Designing a minibinder against bacterioferritin

The target is bacterioferritin from Bacteroidales.

Target sequence: MDKQKSIEALQFFITNLNAQSFQHKLQAKIFGSMGYKKLEAKYLEHSEEEQGFVNQFIDRMLELGGELKQEAVSAQTLFQDPVEYLKADNKVSVEGIELLRKCIDGIKDDLTTFDMMKEYLKDEEKDMYWTEEQLGLIEVIGLKHWIIKTAI

Starting binder sequence: DKFKEYKRFYKKFNRNYSKKAAEVINKIYDLLKDAYKEKDDKKKLKKLKDIVDKIMSSLGPGEISEDQADFLLDFIIDFVKNVLKKIRKKKRKR

Backbone model:
């Protein structure tokens, strides 16, 4: 078992998933301030689920004897337009899944970390499918109707 | 069956329809059946988009009501979600 590869993967996702979780929380509050209460609830739920994975990765890092770091993260973009955010959020999910697949391939000998990363991968795929579904709905029923049915 | 809810809607509102509203509802039902039979998923979504346009252009006095349009939109949303899910499953099988 290569502990160092697992430690490096865990730290990477602790740092980046924590940042993504906070970005989702900020976007939720922006949408809520605009009256989009269903979008607020959806992204707050995403943020909380992501913090759950962050906590699991932290605990696993410490089990492996890894040293936790609080790393700097670049500024995150925030959006007023829900369509532009759906596109940006989808891109983050697509890129995150690609990174996860590479990470998972490198840590197969650490079955515990491997299983944790697979559960996170399933959650990211769910999120990717959700954003794609919303963009597809907007294309068919239009933005105004999508806001009324889904955002408010 | 997806059309079971639509048939129930039609029967419920048939008693309260103007003649013009009933004609629009029957036309929309036929268009939905045609969209359901379409085998190409992209063409199916295009037909559903055209039906949304038909619903919105039919809002008004003596035609369909906001409540009727709201129900039809909910039906179409579920239909679109199912089609999008099929498209994604086909991509993942490859």
């Amino acid at each position: 078992m290569d502990k160092q590869k697992s430690i490096e993967a865990l730290q990477f996702f602790i740092t980046n998933l924590n940042a993504q979780s906070f970005q989702h929380k900020l976007q939720a509050k922006i949408f809520g301030s605009m009256g989009y209460k269903k979008l607020e609830a959806k992204y707050l739920e995403h943020s909380e689920e992501e913090q759950g994975f962050v906590n699991q990765f932290i605990d696993r890092m410490l089990e492996l004897g890894g040293e936790l770091k609080q790393e700097a993260v670049s500024a995150q973009t925030l959006f007023q337009d829900p369509v532009e955010y759906l596109k940006a959020d989808n891109k983050v999910s697509v890129e995150g899944i690609e990174l996860l697949r590479k990470c998972i391939d490198g840590i197969k000998d650490d079955l515990t970390t491997f299983d944790m990363m697979k559960e996170y991968l399933k959650d990211e795929e769910k999120d990717m499918y959700w954003t794609e579904e919303q963009l597809g709905l907007i294309e068919v029923i239009g933005l105004k109707h999508w806001i009324i049915k889904t955002a408010i | 069956d997806k059309f079971k809810e639509y048939k129930r809607f039609y029967k419920k509102f048939n008693r309260n329809y103007s003649k013009k509203a009933a004609e629009v509802i029957n036309k929309i039902y036929d268009l939905l059946k045609d969209a359901y039979k379409e085998k190409d998923d992209k063409k199916k979504l295009k037909k559903l988009k055209d039906i949304v346009d038909k619903i919105m252009s039919s809002l008004g006095p003596g035609e369909i009501s906001e409540d009727q349009a709201d129900f039809l939109l909910d039906f179409i949303i579920d239909f679109v979600k199912n089609v999008l899910k099929k498209i994604r499953k086909k991509k993942r099988k490859r």

All structures and binding outcomes here are computed predictions, not measurements.

Round 1. Four substitutions go into the binder's helix 4: E to Q at position 66, L to I at 73, V to T at 80 and K to R at 91. The predicted effect is a tighter hold on the target. K91 has no lasting contact, whereas R91 forms a salt bridge with the target's E132. T80, similar in shape to valine, still rests against the target's L137 and V140, and position 66 stays out of the interface. I73 keeps the target's H145 but loses K149, as does the binder's D70. The new salt bridge is a plausible source of the gain, though no substitution is tested alone. All four pass into the parent sequence.

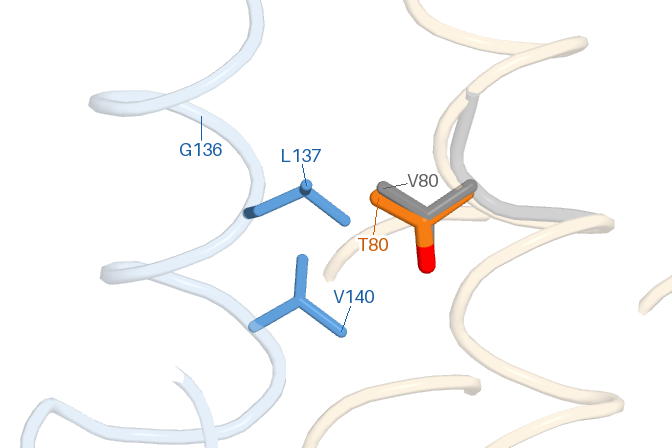
V to T at position 80 beside G136, L137 and V140, with the old side chain gray, the new one orange and target residues blue. Dashes in these pictures mark polar contacts in a single prediction; a bond that most other predictions lack is treated as absent in the text.

Round 2. Once L to I at position 48, K to D at 49, D to G at 74 and I to V at 77 are introduced, the binder is predicted to become much weaker. It cannot be placed reliably on the target, so we can only reason from the parent sequence, which stays. There, L48 grazes the target's V140, K49 lies against it, D74 pairs with the target's K149, and I77 touches L137, I141 and K149. Removing a salt bridge, trimming a central hydrophobic side chain and putting glycine in a helix could each be costly.

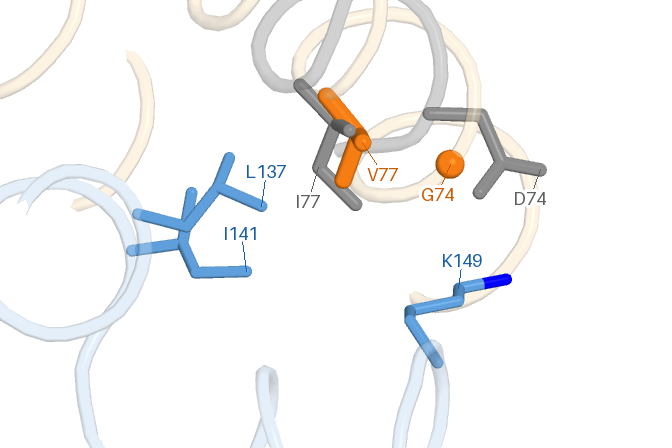
I to V at position 77 and D to G at 74, with the target's L137, I141 and K149.

Round 3. The variant with L to I at position 84 is expected to bind on par with the parent sequence. Both side chains sit on helix 4 against the target's E133 and G136. Glycine leaves a shallow patch on the target helix, and either isomer seems able to cover it. L84 is retained.

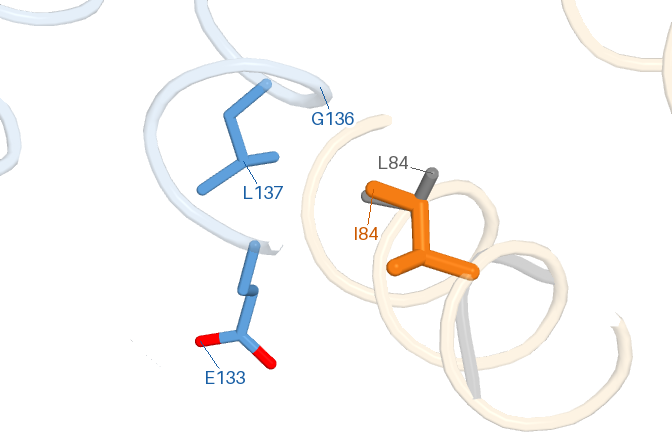
L to I at position 84, with the target's E133, G136 and L137.

Round 4. L to K at position 84 yields a looser binder in the prediction. Lysine still touches the target's E133 but forms no salt bridge with it and leaves G136, while the binder's V52 picks up the target's V140. My inference is that an unpaired charge suits this spot less well than a nonpolar side chain, despite the acids nearby. The parent sequence keeps leucine.

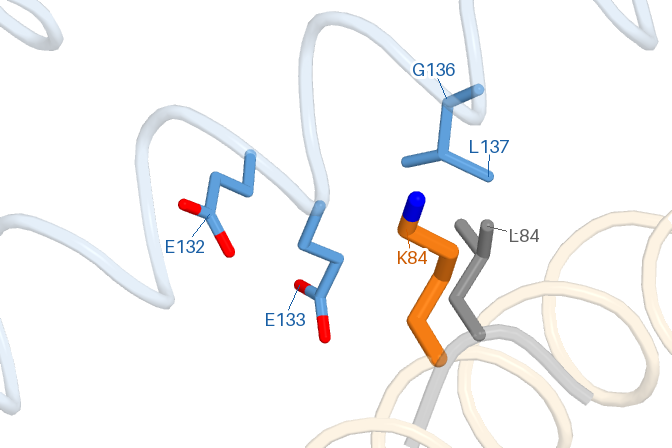
L to K at position 84, with the target's E132, E133, G136 and L137.

Round 5. When V to S at position 52, I to E at 73, L to Q at 84 and R to F at 88 are introduced, predicted binding declines sharply. S52, on helix 3, trades contact with the target's I141 for a hydrogen bond to the V140 backbone. E73 leaves the target's H145 and only brushes I141. Q84 hydrogen-bonds to the backbone of the target's E133 but gives up G136, and F88 extends from Y129 onto E132 and E133. The binder's L45 also loses V140. The new contacts probably cannot repay making three hydrophobic positions polar, and the set is dropped.

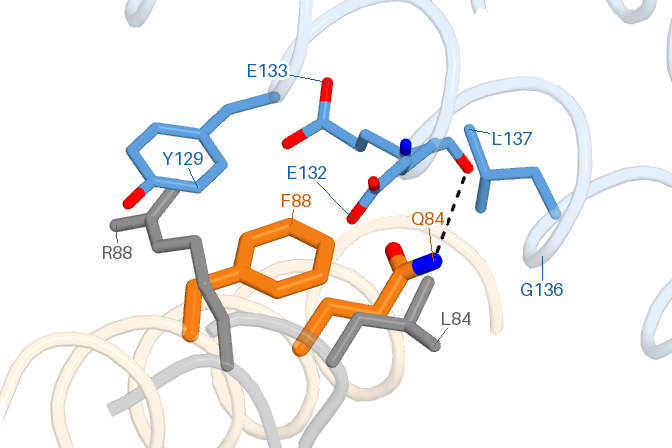
L to Q at position 84 and R to F at 88, with the target's Y129, E132, E133, G136 and L137.

Round 6. Set the variant with R to H at position 92 against the parent sequence, and the two are predicted to bind about equally. Near the end of helix 4, R92 only skims the target's Y129, while histidine hydrogen-bonds to it. A bond at this edge may be worth little more than the bonds to water it replaces. R92 stays.

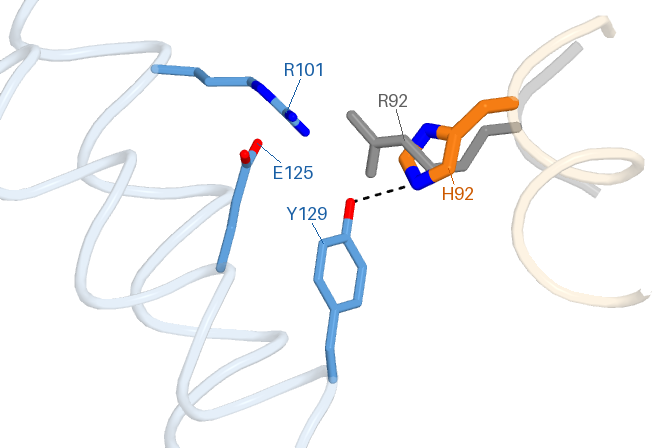
R to H at position 92, with the target's R101, E125 and Y129.

Round 7. The substitution is D to S at position 70, and the modelled hold on the target is neither tighter nor looser. D70, on helix 4, makes only glancing contact with the target's K149, whereas S70 hydrogen-bonds to it through both backbone and side chain. Those bonds may simply offset the loss of a negative charge near the lysine. The parent sequence is unchanged.

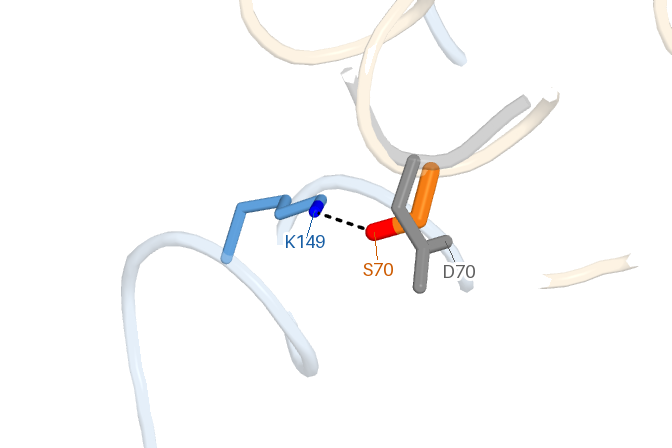
D to S at position 70, with the target's K149.

Round 8. With L to M at position 84, the binder is predicted to be about as strong as before. Methionine lets go of the target's E133 but still covers G136. Leucine, isoleucine and methionine all reach that glycine and lysine does not, which suggests that nonpolar cover there matters more than exact shape. L84 remains.

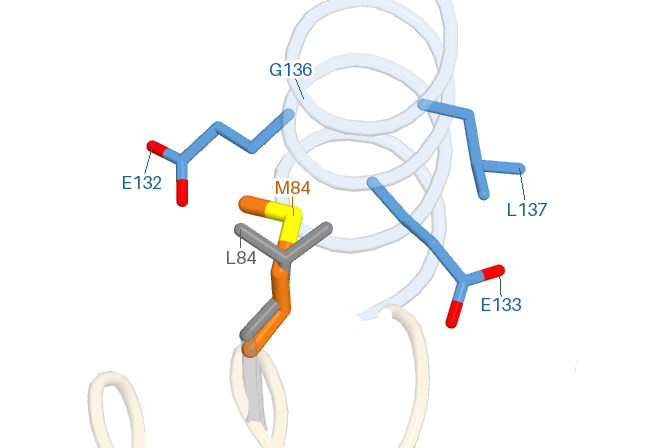
L to M at position 84, with the target's E132, E133, G136 and L137.

Round 9. The variant with K to Y at position 49, V to W at 52, I to W at 77 and T to M at 80 is expected to bind far more weakly than the parent sequence. The prediction settles on no trustworthy arrangement, so there are no new contacts to read. The original residues, on helices 3 and 4, fit around the target's L137, V140 and I141. Every replacement is bulkier, and I suspect that together they overfill the space. None is kept.

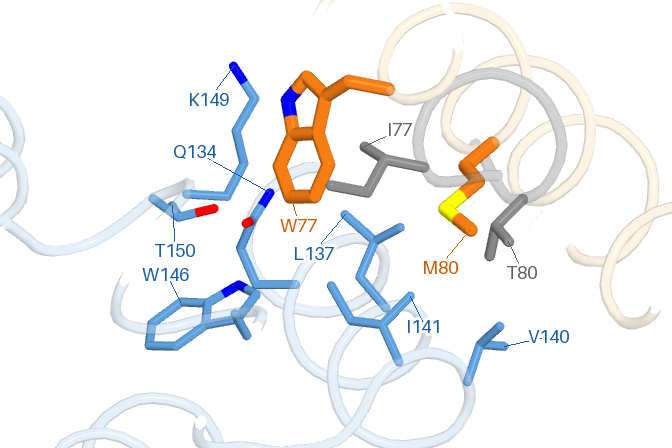
I to W at position 77 and T to M at 80, with the target's Q134, L137, V140, I141, W146, K149 and T150.

Round 10. L to E at position 45 gives a much looser binder by prediction. L45 reaches from helix 3 to the target's V140, and glutamate retains only a trace of that contact. A carboxylate is a poor partner for valine and may also be repelled by the target's neighbouring E139. Since this substitution stands alone, it marks position 45 as sensitive. Leucine stays.

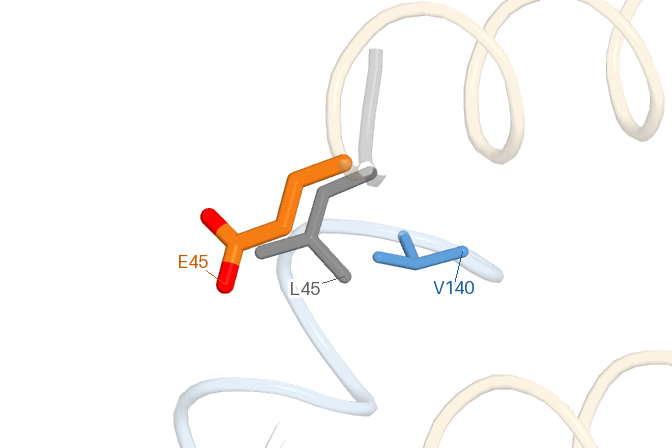
L to E at position 45, with the target's V140.

Round 11. When I to T at position 76 goes into the parent sequence, computed binding falls steeply. I76, on helix 4, only brushes the target's V140 and I141, and threonine has no lasting contact with the target. So small a change in contacts does not explain so large a loss. Perhaps isoleucine braces the binder's own helices around the site. I76 is retained.

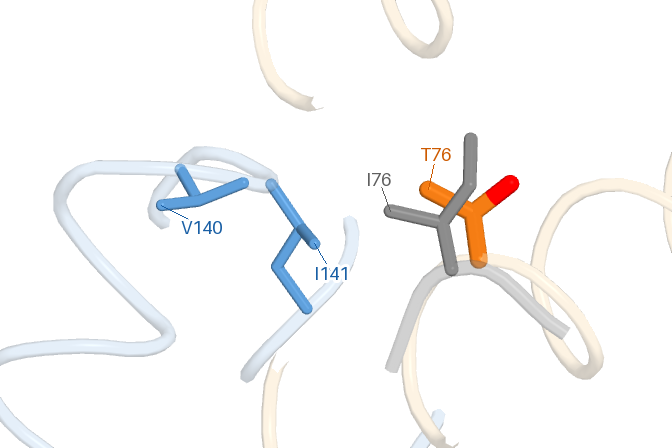
I to T at position 76, with the target's V140 and I141.

Round 12. Compare the variant with L to Q at position 45, K to R at 49, M to E at 56 and T to N at 80 with the parent sequence, and the variant is predicted to bind much more weakly. Q45 still meets the target's V140, but R49 and N80 slacken to faint contacts with it, and N80 loosens on L137 too. E56 adds a hydrogen bond to the target's H145. Elsewhere in the binder, L48 gains V140, K81 exchanges L137 for a salt bridge with E133, and L84 leaves G136. Poorer cover of the hydrophobic patch is a likely cause, but the blame cannot be divided. The set is discarded.

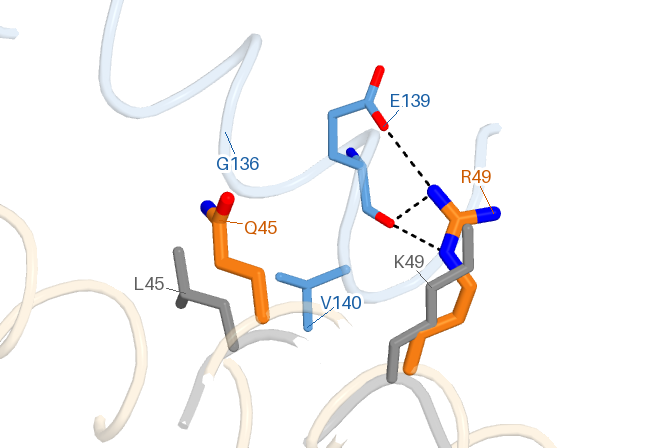
K to R at position 49 and L to Q at 45, with the target's G136, E139 and V140.

Round 13. The substitution is M to D at position 56, and the predicted hold on the target tightens. Methionine, on helix 3, simply lies against the target's H145. Aspartate preserves that contact and adds a hydrogen bond, carboxylates being good acceptors for a histidine NH. That bond probably accounts for the gain. E56 makes one too in round 12, where three other substitutions obscure its worth. D56 joins the parent sequence.

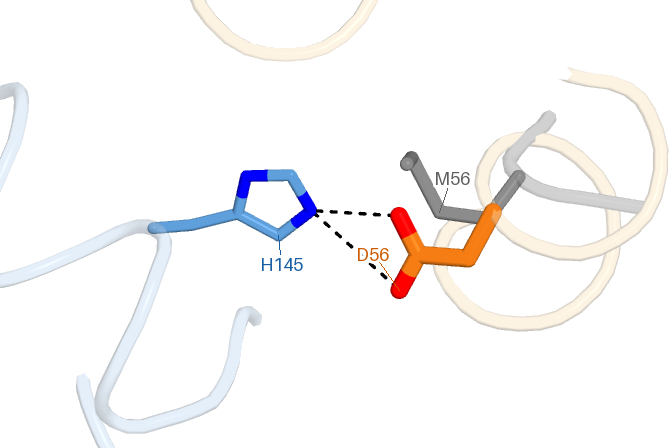
M to D at position 56, with the target's H145.

Round 14. Once D to E at position 56, D to E at 70, I to M at 76 and K to F at 81 are introduced, the binder is predicted to weaken. E56 keeps the hydrogen bond to the target's H145 but no longer nestles against it. E70 loses the backbone hydrogen bond that D70 now makes to the target's K149, M76 is out of contact, and F81 touches the target's E133 and L137 as lysine does. The binder's K85 and R88 gain E133, the latter by a salt bridge, while V52 gains V140 and K49 loses it. The longer acids may fit less well, or the cost may lie at the sensitive position 76. The parent sequence stands.

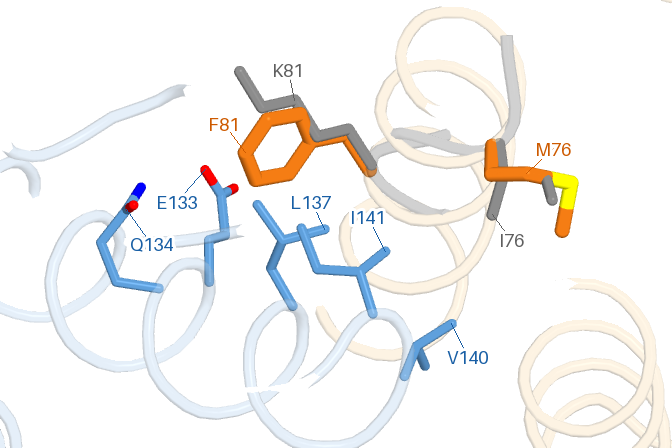
K to F at position 81 and I to M at 76, with the target's E133, Q134, L137, V140 and I141.

Round 15. The variant with K to E at position 49, T to I at 80, K to H at 81 and L to I at 84 is expected to bind far less well than the parent sequence. E49 stays against the target's V140 but lacks the hydrogen bond that K49 now donates to the E139 backbone. H81 keeps the target's L137 and loses E133, which pairs with the binder's R88. I80 and I84 preserve their predecessors' contacts. As I84 is harmless alone, I suspect the removal of two lysines facing an acidic surface, although crowding by I80 is possible. Nothing is carried forward.

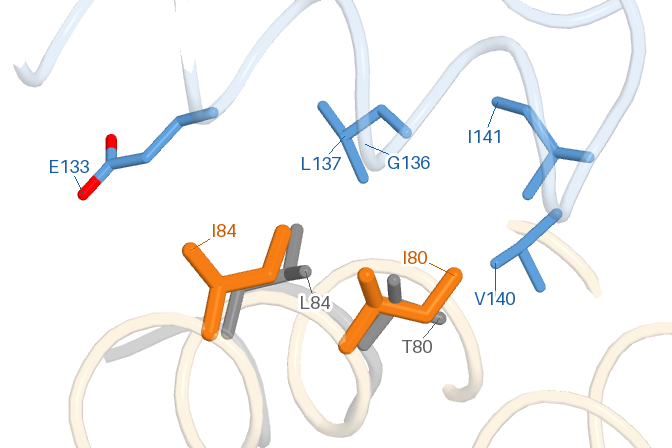
L to I at position 84 and T to I at 80, with the target's E133, G136, L137, V140 and I141.

Round 16. K to L at position 85 yields a binder predicted to be roughly equivalent to the parent sequence. K85, on helix 4, just grazes the target's E133, and leucine makes no lasting contact, so there seems little to lose here. K85 stays.

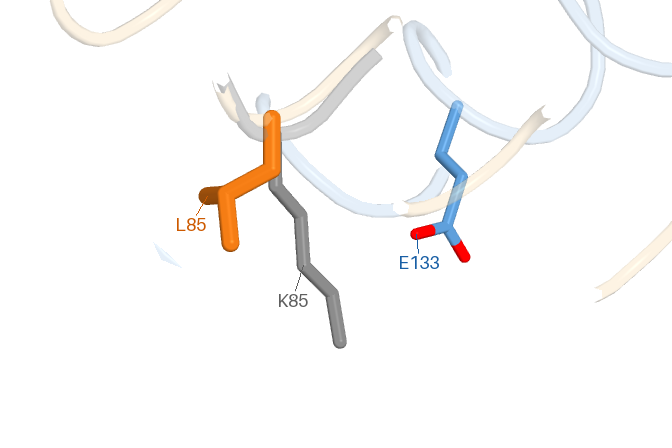
K to L at position 85, with the target's E133.

The best design is the one from round 13, carrying Q66, I73, T80 and R91 from round 1 along with D56. It is predicted to bind far better than the start, with a confidently modelled interface.

Final binder sequence: DKFKEYKRFYKKFNRNYSKKAAEVINKIYDLLKDAYKEKDDKKKLKKLKDIVDKIDSSLGPGEISQDQADFLIDFIIDFTKNVLKKIRKKRRKR

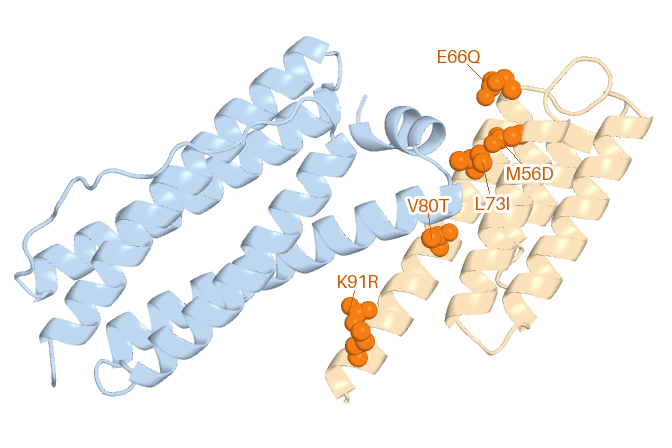
The final complex, with the target pale blue, the binder pale orange and the side chains that differ from the start as orange spheres.

For this target, the predictions favor a snug, mostly nonpolar surface over its L137, V140 and I141, supplied by the binder's L45, V52, I77 and the small T80, with I73 against H145 and K149. The single substitutions argue most clearly for keeping L45 and I76, though the latter scarcely touches the target, and for a nonpolar residue at 84 over G136, where leucine, isoleucine and methionine all serve.

Around that centre, the predictions favor well-placed polar partners, above all aspartate at 56 for the target's H145. The binder's R91 pairs with E132, D74 pairs with K149, and K49 and K81 lie by the acidic E139 and E133, although these are only tested in groups. R88 rests on the target's Y129, and positions 70, 85 and 92 each tolerate the one replacement tried. They disfavor an acid at 45, threonine at 76 and lysine at 84 and, less certainly, acids at 49, several bulky residues in the centre, or trading hydrophobic contact there for hydrogen bonds.